# Fitting a Nanobody to a Cupin Surface

A site made largely of loops poses a chemical problem: a binder must cover nonpolar side chains without stranding the polar and charged groups among them, which give up water as the interface closes. Here that surface belongs to a cupin domain-containing protein from Sedimentibacter, and the binder is a nanobody. All structures and binding effects are model predictions, and experiments might show something different.

Target sequence: MNYRNTESSIVFNDNQFTKKIVFEDENVLSFVLNFKPGQSLPNHQHENSDLIFIVIQGKGEVQVGEEVQKIQKGSAVLAKGKESFGIPSVEEDLSIFVTLTPKPNNTKFAQEIG

Starting nanobody: QVQLQESGGGLVQPGGSLRLSCAASGFTLRNYPNYWVRQAPEKGLEWVSTITPRRGKTYYKDSVKGRFTVSRDNAKNTLYLQMNSLKPEDAAQYYCAKEDDNFSLDDSTLEATIYRGQGTQVTVSS

Computed backbone of the complex, before any changes:
């Protein structure tokens, strides 16, 4: 059984968001992103992978393509590989569990941040 | 072409005030998170303040809360940082910044996530 408690991946940094890897194999890359208010995630694409996330805690906004949506605990978002994705604003300490499938070819996405 | 040009730095005494300006071209400030960041000699880049897209909600590093105010003039496409009650520890090169359009989730530094101008120097002398 591959089991993790994401509570251990909730870690914040005053100067930038953090990224903590949870699961990684050929087909799946999962991690927690953590943001303090005033931090953000720039818009970007995972052209060959679909991105799914669920909000563990906090509040903010997600942007997919040109559409912006408020998110909170329990919010789930799908961004297809051709869609841009970002977190333009964070209102409360935000933690999101993110899964990319298949795993991106660029190994940089599998590195921890923060 | 995206350009950011900071101005308004200078020499002030402790307790003094400065207002920094950041003229933006090649993009619309209102559509992006906008940042003020600073760098003291031999130190890494430090986040100071954020103003959010559209609604313009503001956030500050704890050590500057109540002393610094970020604002945006959408008509002039210009970002401002009002700095009051300046302290010696506030001395630094100040930059306005936006998220880098070529961003990748591969770097552990603030510098990799932002695009900034040349900066403007703030010096606080006793």
């Amino acid at each position: 059984m591959n089991y993790r408690n994401t509570e251990s991946s909730i870690v914040f940094n005053d100067n930038q968001f953090t990224k903590k890897i949870v699961f990684e194999d050929e087909n799946v890359l999962s991690f927690v992103l953590n943001f303090k208010p005033g931090q953000s995630l720039p818009n970007h694409q995972h052209e060959n992978s679909d991105l799914i996330f669920i909000v563990i805690q906090g509040k903010g906004e997600v942007q997919v393509g040109e559409e912006v949506q408020k998110i909170q605990k329990g919010s789930a978002v799908l961004a297809k590989g051709k869609e841009s994705f970002g977190i333009p604003s964070v209102e409360e300490d935000l933690s999101i569990f993110v899964t990319l499938t298949p795993k991106p070819n660029n190994t940089k996405f599998a590195q921890e941040i923060g | 072409q995206v350009q950011l040009q900071e101005s308004g730095g200078g020499l002030v005494q402790p307790g003094g005030s400065l207002r920094l300006s950041c003229a933006a071209s090649g993009f619309t400030l209102r559509n992006y998170p906008n940042y003020w960041v600073r760098q003291a000699p031999e130190k890494g880049l430090e986040w100071v303040s954020t103003i959010t897209p559209r609604r313009g909600k503001t956030y500050y590093k704890d050590s500057v809360k109540g002393r610094f105010t970020v604002s945006r003039d959408n008509a002039k496409n210009t970002l401002y940082l009002q700095m009051n009650s300046l302290k010696p520890e506030d001395a630094a090169q100040y930059y306005c910044a936006k998220e880098d359009d070529n961003f990748s989730l591969d770097d552990s530094t603030l510098e990799a996530t932002i695009y900034r101008g040349q900066g403007t120097q703030v010096t606080v002398s006793s």

Residues are numbered sequentially along each chain, without an antibody numbering scheme. Each candidate is made from, and compared with, the incumbent, the best design so far.

## 1. T109Y

T109Y, in the binder's third complementarity-determining region (CDR3), is predicted to diminish binding. It keeps a hydroxyl group but mounts it on a large aromatic ring. Neither the starting design nor this candidate is placed reliably on the target, so contacts cannot explain the difference.

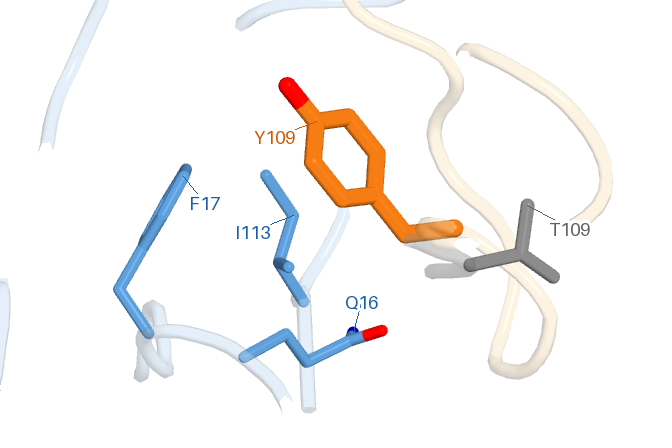
T109Y is shown with the old side chain in gray, the new one in orange, and target Gln16, Phe17 and Ile113 in blue. In every panel, a dashed line is a polar contact in that particular model; the text follows the consensus of the predictions, so the two can differ.

## 2. L110W

The predicted effect of L110W is negative. A branched aliphatic side chain in CDR3 gives way to a broad, rigid indole. With the binding geometry uncertain before and after, the loss cannot be traced to a particular clash.

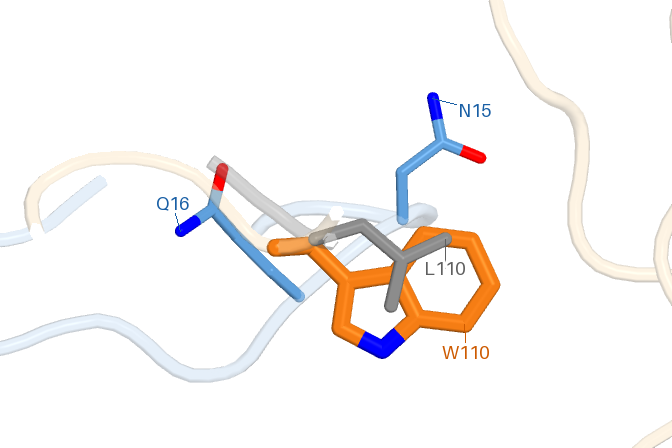
L110W is shown with target Asn15 and Gln16.

## 3. F103I

With F103I, the nanobody is less likely to bind, by the model. Isoleucine keeps this CDR3 position hydrophobic but replaces a flat ring with a chain that branches near the backbone. Neither version yields dependable contacts.

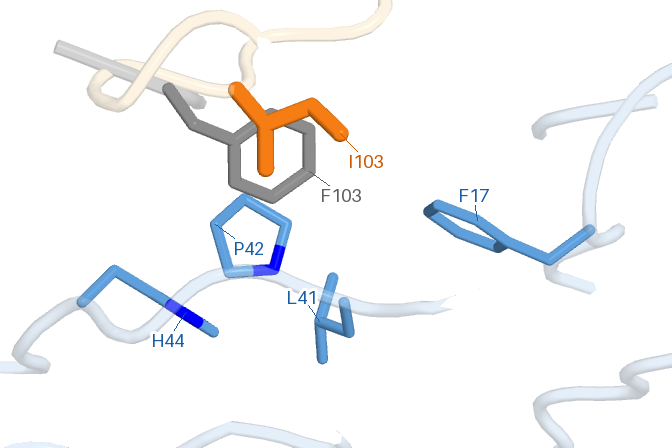
F103I appears with target Phe17, Leu41, Pro42 and His44.

## 4. F103M

F103M is predicted to be damaging. Methionine is flexible and can adapt to many nonpolar surfaces, so this result and the previous one suggest that hydrophobicity alone is insufficient here. The complex is still poorly defined, and the starting design remains the incumbent.

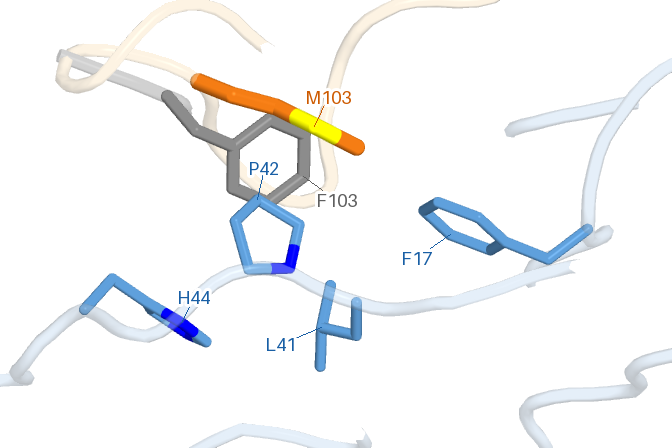
F103M appears with target Phe17, Leu41, Pro42 and His44.

## 5. E99P

E99P is predicted to boost binding, and this candidate becomes the incumbent. Whereas the Glu99 design has no reliable placement, the edited nanobody does, with Pro99 in CDR3 resting against target Pro42. Proline removes a negative charge and restricts the backbone, so the gain may reflect a better nonpolar match, a more ordered loop, or both.

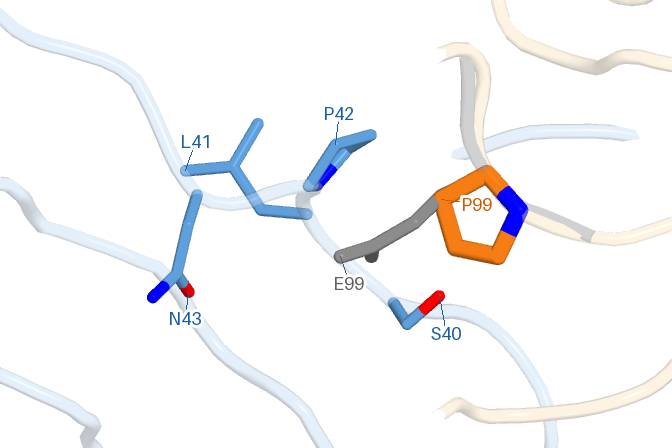
E99P is drawn with target Ser40, Leu41, Pro42 and Asn43.

## 6. F103L

For F103L, the predicted effect is negative. In the incumbent, binder Phe103 lies against target Leu41, Pro42 and His44, whereas leucine keeps no consistent contact with the target. The ring probably spans a surface that the smaller side chain cannot cover, and it is retained.

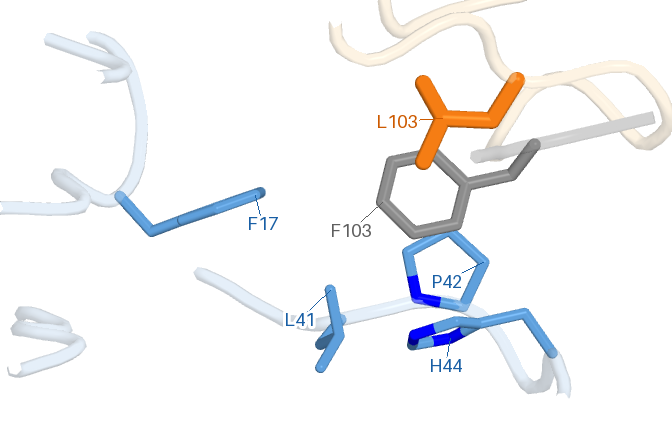
F103L is shown with target Phe17, Leu41, Pro42 and His44.

## 7. T109R

T109R is predicted to be advantageous and joins E99P in the incumbent. Threonine and arginine both merely graze target Gln16, so direct contacts do not explain the gain. A flexible, charged side chain may suit the edge of the interface better than threonine or the earlier tyrosine, though that is conjecture.

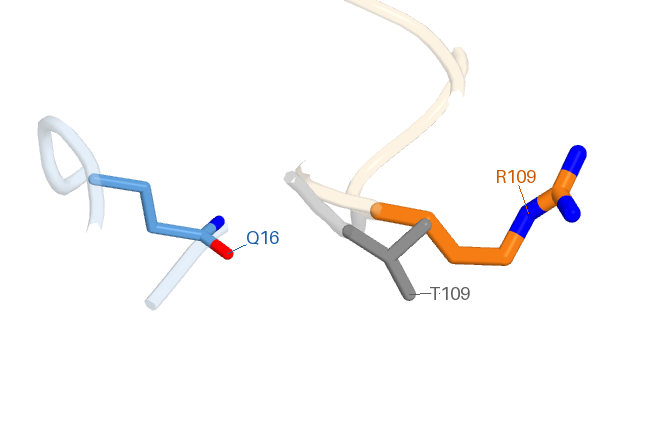
T109R is shown with target Gln16.

## 8. F103Y+S108M

F103Y+S108M is predicted to diminish binding sharply, and neither edit is kept. Binder Tyr103 still meets target Pro42 and His44 and adds a hydrogen bond to His44, but loses the contacts that phenylalanine makes with target Phe17 and Leu41. Binder Met108 touches target Ile113, as serine does, but lacks the backbone hydrogen bond to target Gln16.

Elsewhere, binder Leu105 leaves target Phe17, and binder Leu110 loses its own backbone hydrogen bond to Gln16. The new polar contact apparently cannot repay these losses, although the cost cannot be assigned to either edit alone.

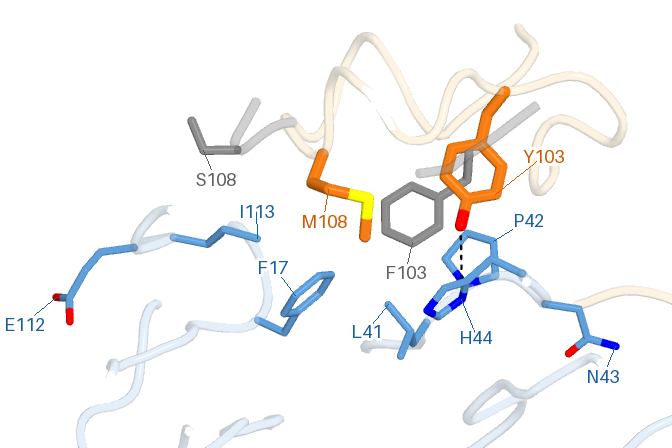
F103Y+S108M appears with target residues including Phe17, Leu41, Pro42, His44 and Ile113.

## 9. D106S

D106S makes the nanobody more likely to bind, by the model, and is carried forward. Asp106 in CDR3 hydrogen-bonds to target Asn106 and leans on target Lys108. Serine gives up that bond and sits against both Lys108 and Phe109 in a target helix, while binder Leu110 loses its backbone hydrogen bond to target Gln16.

A small, neutral side chain may fit this helix more closely and cost less to strip of water. A design can thus lose hydrogen bonds and still gain in predicted binding.

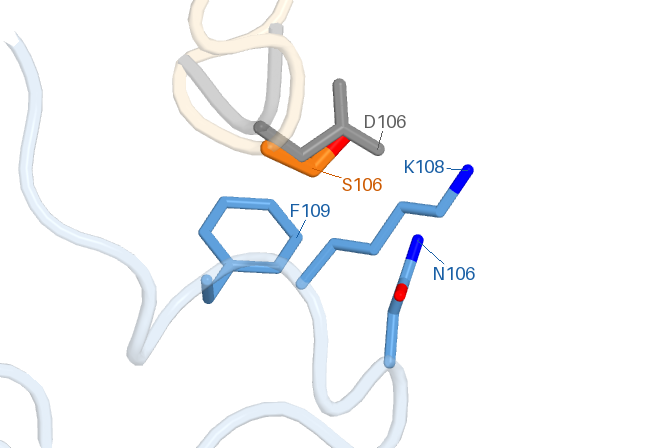
D106S is drawn with target Asn106, Lys108 and Phe109.

## 10. P33L+T113I

The predicted effect of P33L+T113I is strongly negative. In the incumbent, Pro33 in CDR1 brushes target Ser40 and Pro88, and Thr113 in CDR3 brushes target Phe17 and Pro42. With both enlarged, the nanobody can no longer be positioned reliably. Crowding or loss of the proline's backbone constraint could be responsible, but the pair does not separate these causes.

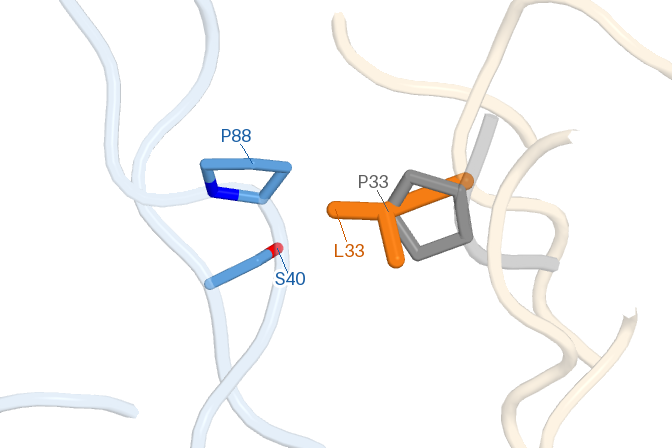
P33L is shown with target Ser40 and Pro88.

## 11. S108V

S108V is predicted to diminish binding. Serine and valine both contact target Ile113, so the contacts offer no clear explanation. Placing a more hydrophobic side chain beside a hydrophobic target residue does not guarantee a gain, and the incumbent stands.

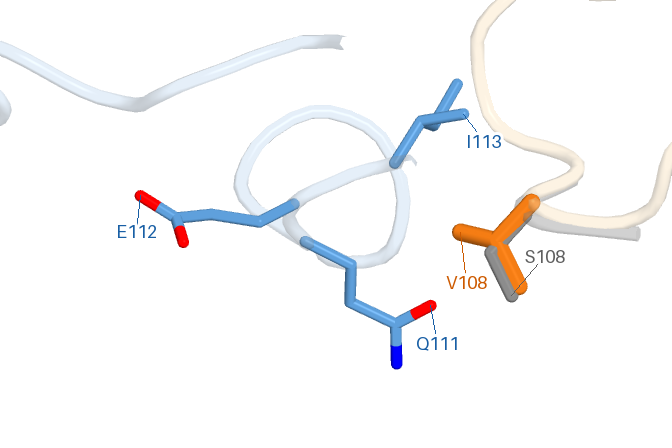
S108V appears with target Gln111, Glu112 and Ile113.

## 12. L110H

With L110H, the candidate is much less likely to bind, by the model. Histidine lies against target Gln16 just as leucine does, and salt bridges appear from binder Arg55 to target Glu61 and from binder Lys57 to target Glu91. These contacts do not account for the decline. Together with L110W, the result suggests that an aliphatic side chain suits this position better than an aromatic ring.

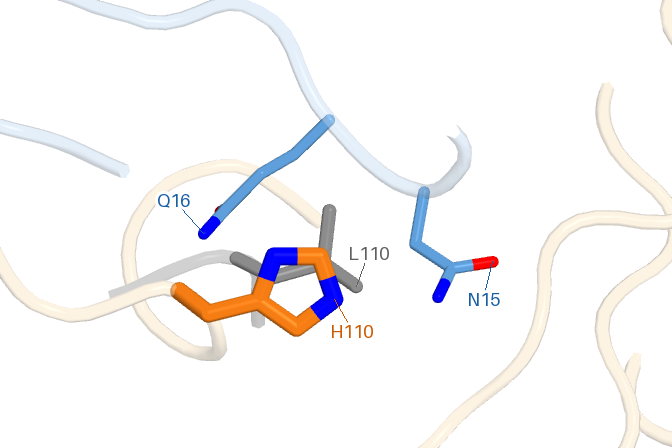
L110H is drawn with target Asn15 and Gln16.

## 13. P53G

P53G is predicted to be severely damaging. Pro53 in CDR2 makes only light contact with target Pro88 and Ser89, and glycine makes none that persists. Neighboring binder Thr52 also loses its contact with Ser89, although binder Arg55 gains a salt bridge to target Glu61. Proline probably matters by shaping the loop, a task for which flexible glycine is poorly suited.

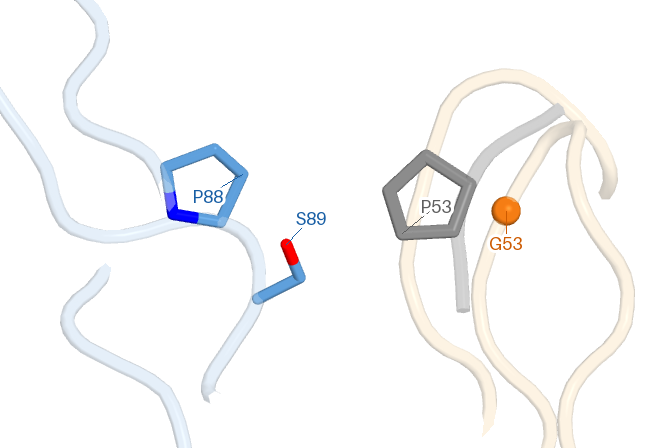
P53G is shown with target Pro88 and Ser89.

## 14. F103L

F103L, now made in an incumbent carrying E99P+D106S+T109R, has a strongly negative predicted effect. Leucine reaches target Pro42 but loses Leu41 and His44. Binder Leu105 also loses its packing against target Phe17 and Phe31 and its backbone hydrogen bond to target Lys19.

Binder Leu110 gains contact with target Asn15 and a backbone hydrogen bond to target Gln16, apparently too little to compensate. The spread of changes suggests that the phenyl ring helps seat the surrounding loop.

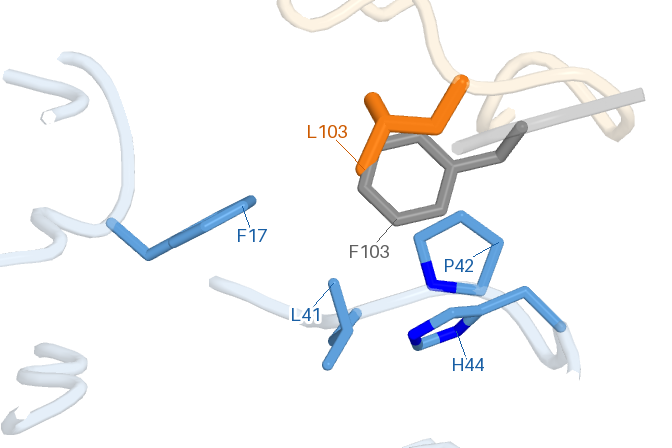
F103L appears with target Phe17, Leu41, Pro42 and His44.

## 15. D100N+S108P

The predicted effect of D100N+S108P is positive, and both CDR3 edits enter the incumbent. Binder Asp100 skims target Pro42, while the neutral Asn100 skims both Pro42 and Asn43. At binder position 108, serine's contact with target Ile113 gives way to a backbone hydrogen bond with target Gln16.

Proline has no amide hydrogen, so it must accept this bond through its carbonyl. Loop stiffening and charge removal are both plausible benefits, but neither edit is tested alone.

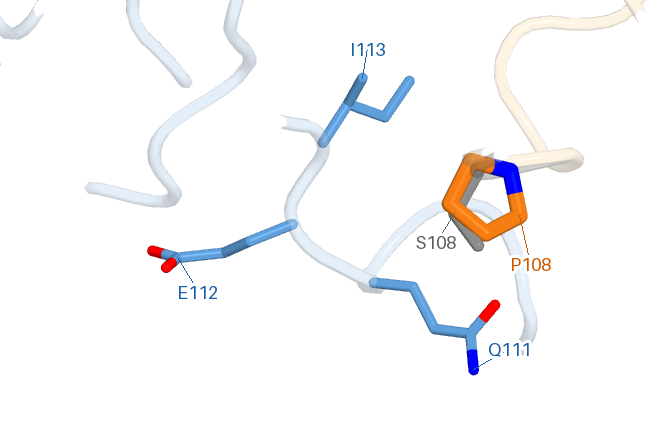
S108P is drawn with target Gln111, Glu112 and Ile113.

## 16. S106Y

S106Y is predicted to diminish binding greatly. Serine fits against target Lys108 and Phe109, whereas the tyrosine candidate has no trustworthy bound arrangement. Since serine also outranks aspartate, the simplest inference is that there is little room beside this helix.

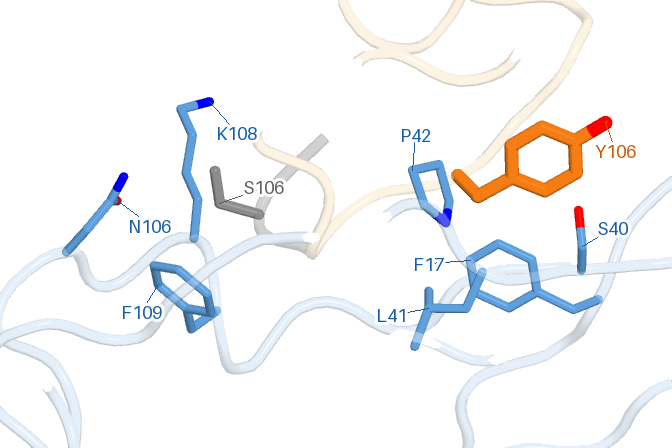
The S106Y variant is laid onto the earlier design's pose, with target residues including Phe17, Leu41, Asn106, Lys108 and Phe109.

## 17. F103H

F103H leaves the nanobody far less likely to bind, by the model. Phenylalanine covers target Leu41, Pro42 and His44, but with histidine the whole placement becomes uncertain. Histidine is aromatic yet smaller and more polar, which suggests that this patch needs the size and nonpolar face of a phenyl ring as well as its flatness.

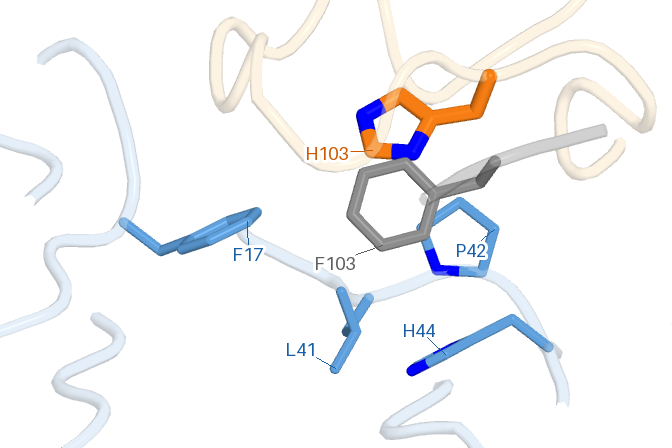
F103H is shown with target Phe17, Leu41, Pro42 and His44.

## 18. L105R

L105R is predicted to be highly damaging. Leu105 in CDR3 nestles among target Phe17, Phe31, Leu41, His44, His46 and Phe109, with a backbone hydrogen bond to target Lys19. Arginine keeps contact with His44 and hydrogen-bonds to it, but otherwise lies against target Lys108, Phe109 and Ile113, with its positive charge near that of Lys19.

Binder Phe103 loses target His44, and binder Ser106 loses target Phe109. Binder Pro108 gains contact with target Ile113, and binder Leu110 gains a backbone hydrogen bond to target Gln16. Lost hydrophobic burial and charge repulsion probably outweigh these additions.

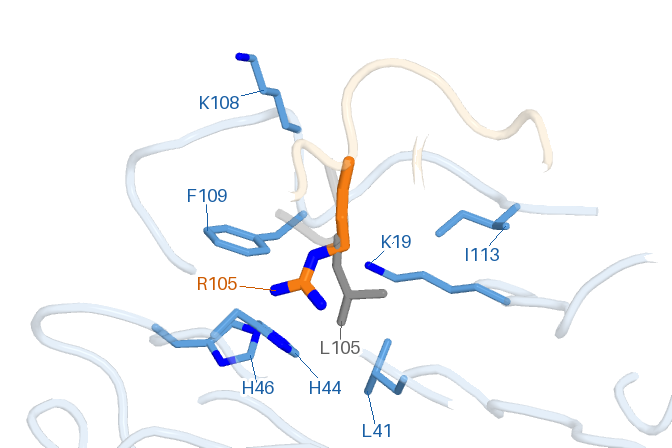
L105R appears with target Lys19, Leu41, His44, His46, Lys108, Phe109 and Ile113.

## What the target asks of a binder

The best design carries E99P+D100N+D106S+S108P+T109R. It is far more likely to bind than the starting nanobody, by the model, and its interface is predicted with confidence.

Final sequence: QVQLQESGGGLVQPGGSLRLSCAASGFTLRNYPNYWVRQAPEKGLEWVSTITPRRGKTYYKDSVKGRFTVSRDNAKNTLYLQMNSLKPEDAAQYYCAKPNDNFSLSDPRLEATIYRGQGTQVTVSS

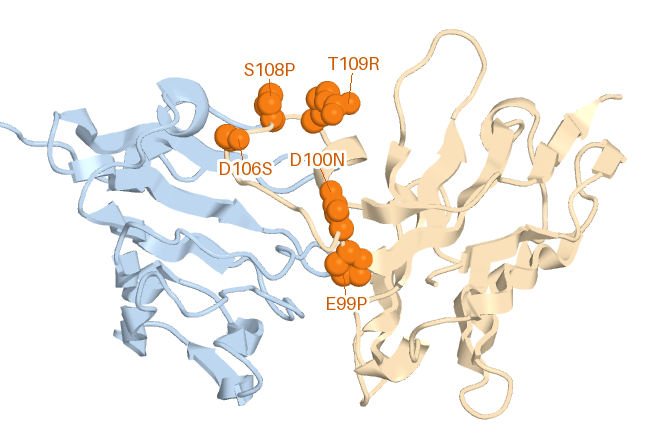
The whole final complex shows the target in pale blue and the binder in pale orange, with side chains that differ from the start as orange spheres.

The predictions favor a nonpolar core supplied by CDR3. Binder Leu105 occupies the pocket around target Phe17, Phe31 and Phe109, while binder Phe103 covers target Leu41, Pro42 and His44. Around this core, they favor proline at binder position 99, a small neutral residue at 106 and leucine at 110. Binder Arg109 helps for unclear reasons, and Asn100 and Pro108 are supported only as a pair.

Beyond CDR3, binder Pro53 appears to hold CDR2 in shape. In the modelled complex, binder Arg54 and Arg55 form salt bridges with target Glu61 and Glu91, respectively. Binder Tyr35 hydrogen-bonds to target Ser40, framework Leu45 and Trp47 make backbone hydrogen bonds to target Asn15, and binder Thr50 and Tyr59 cover target Gly38. No edit tests these contacts directly.

The predictions disfavor positive charge at binder position 105, bulk at 106, aromatic rings at 110, glycine at 53 and every tested replacement of Phe103. They favor preserving close nonpolar packing and loop shape over adding a hydrogen bond or salt bridge at their expense.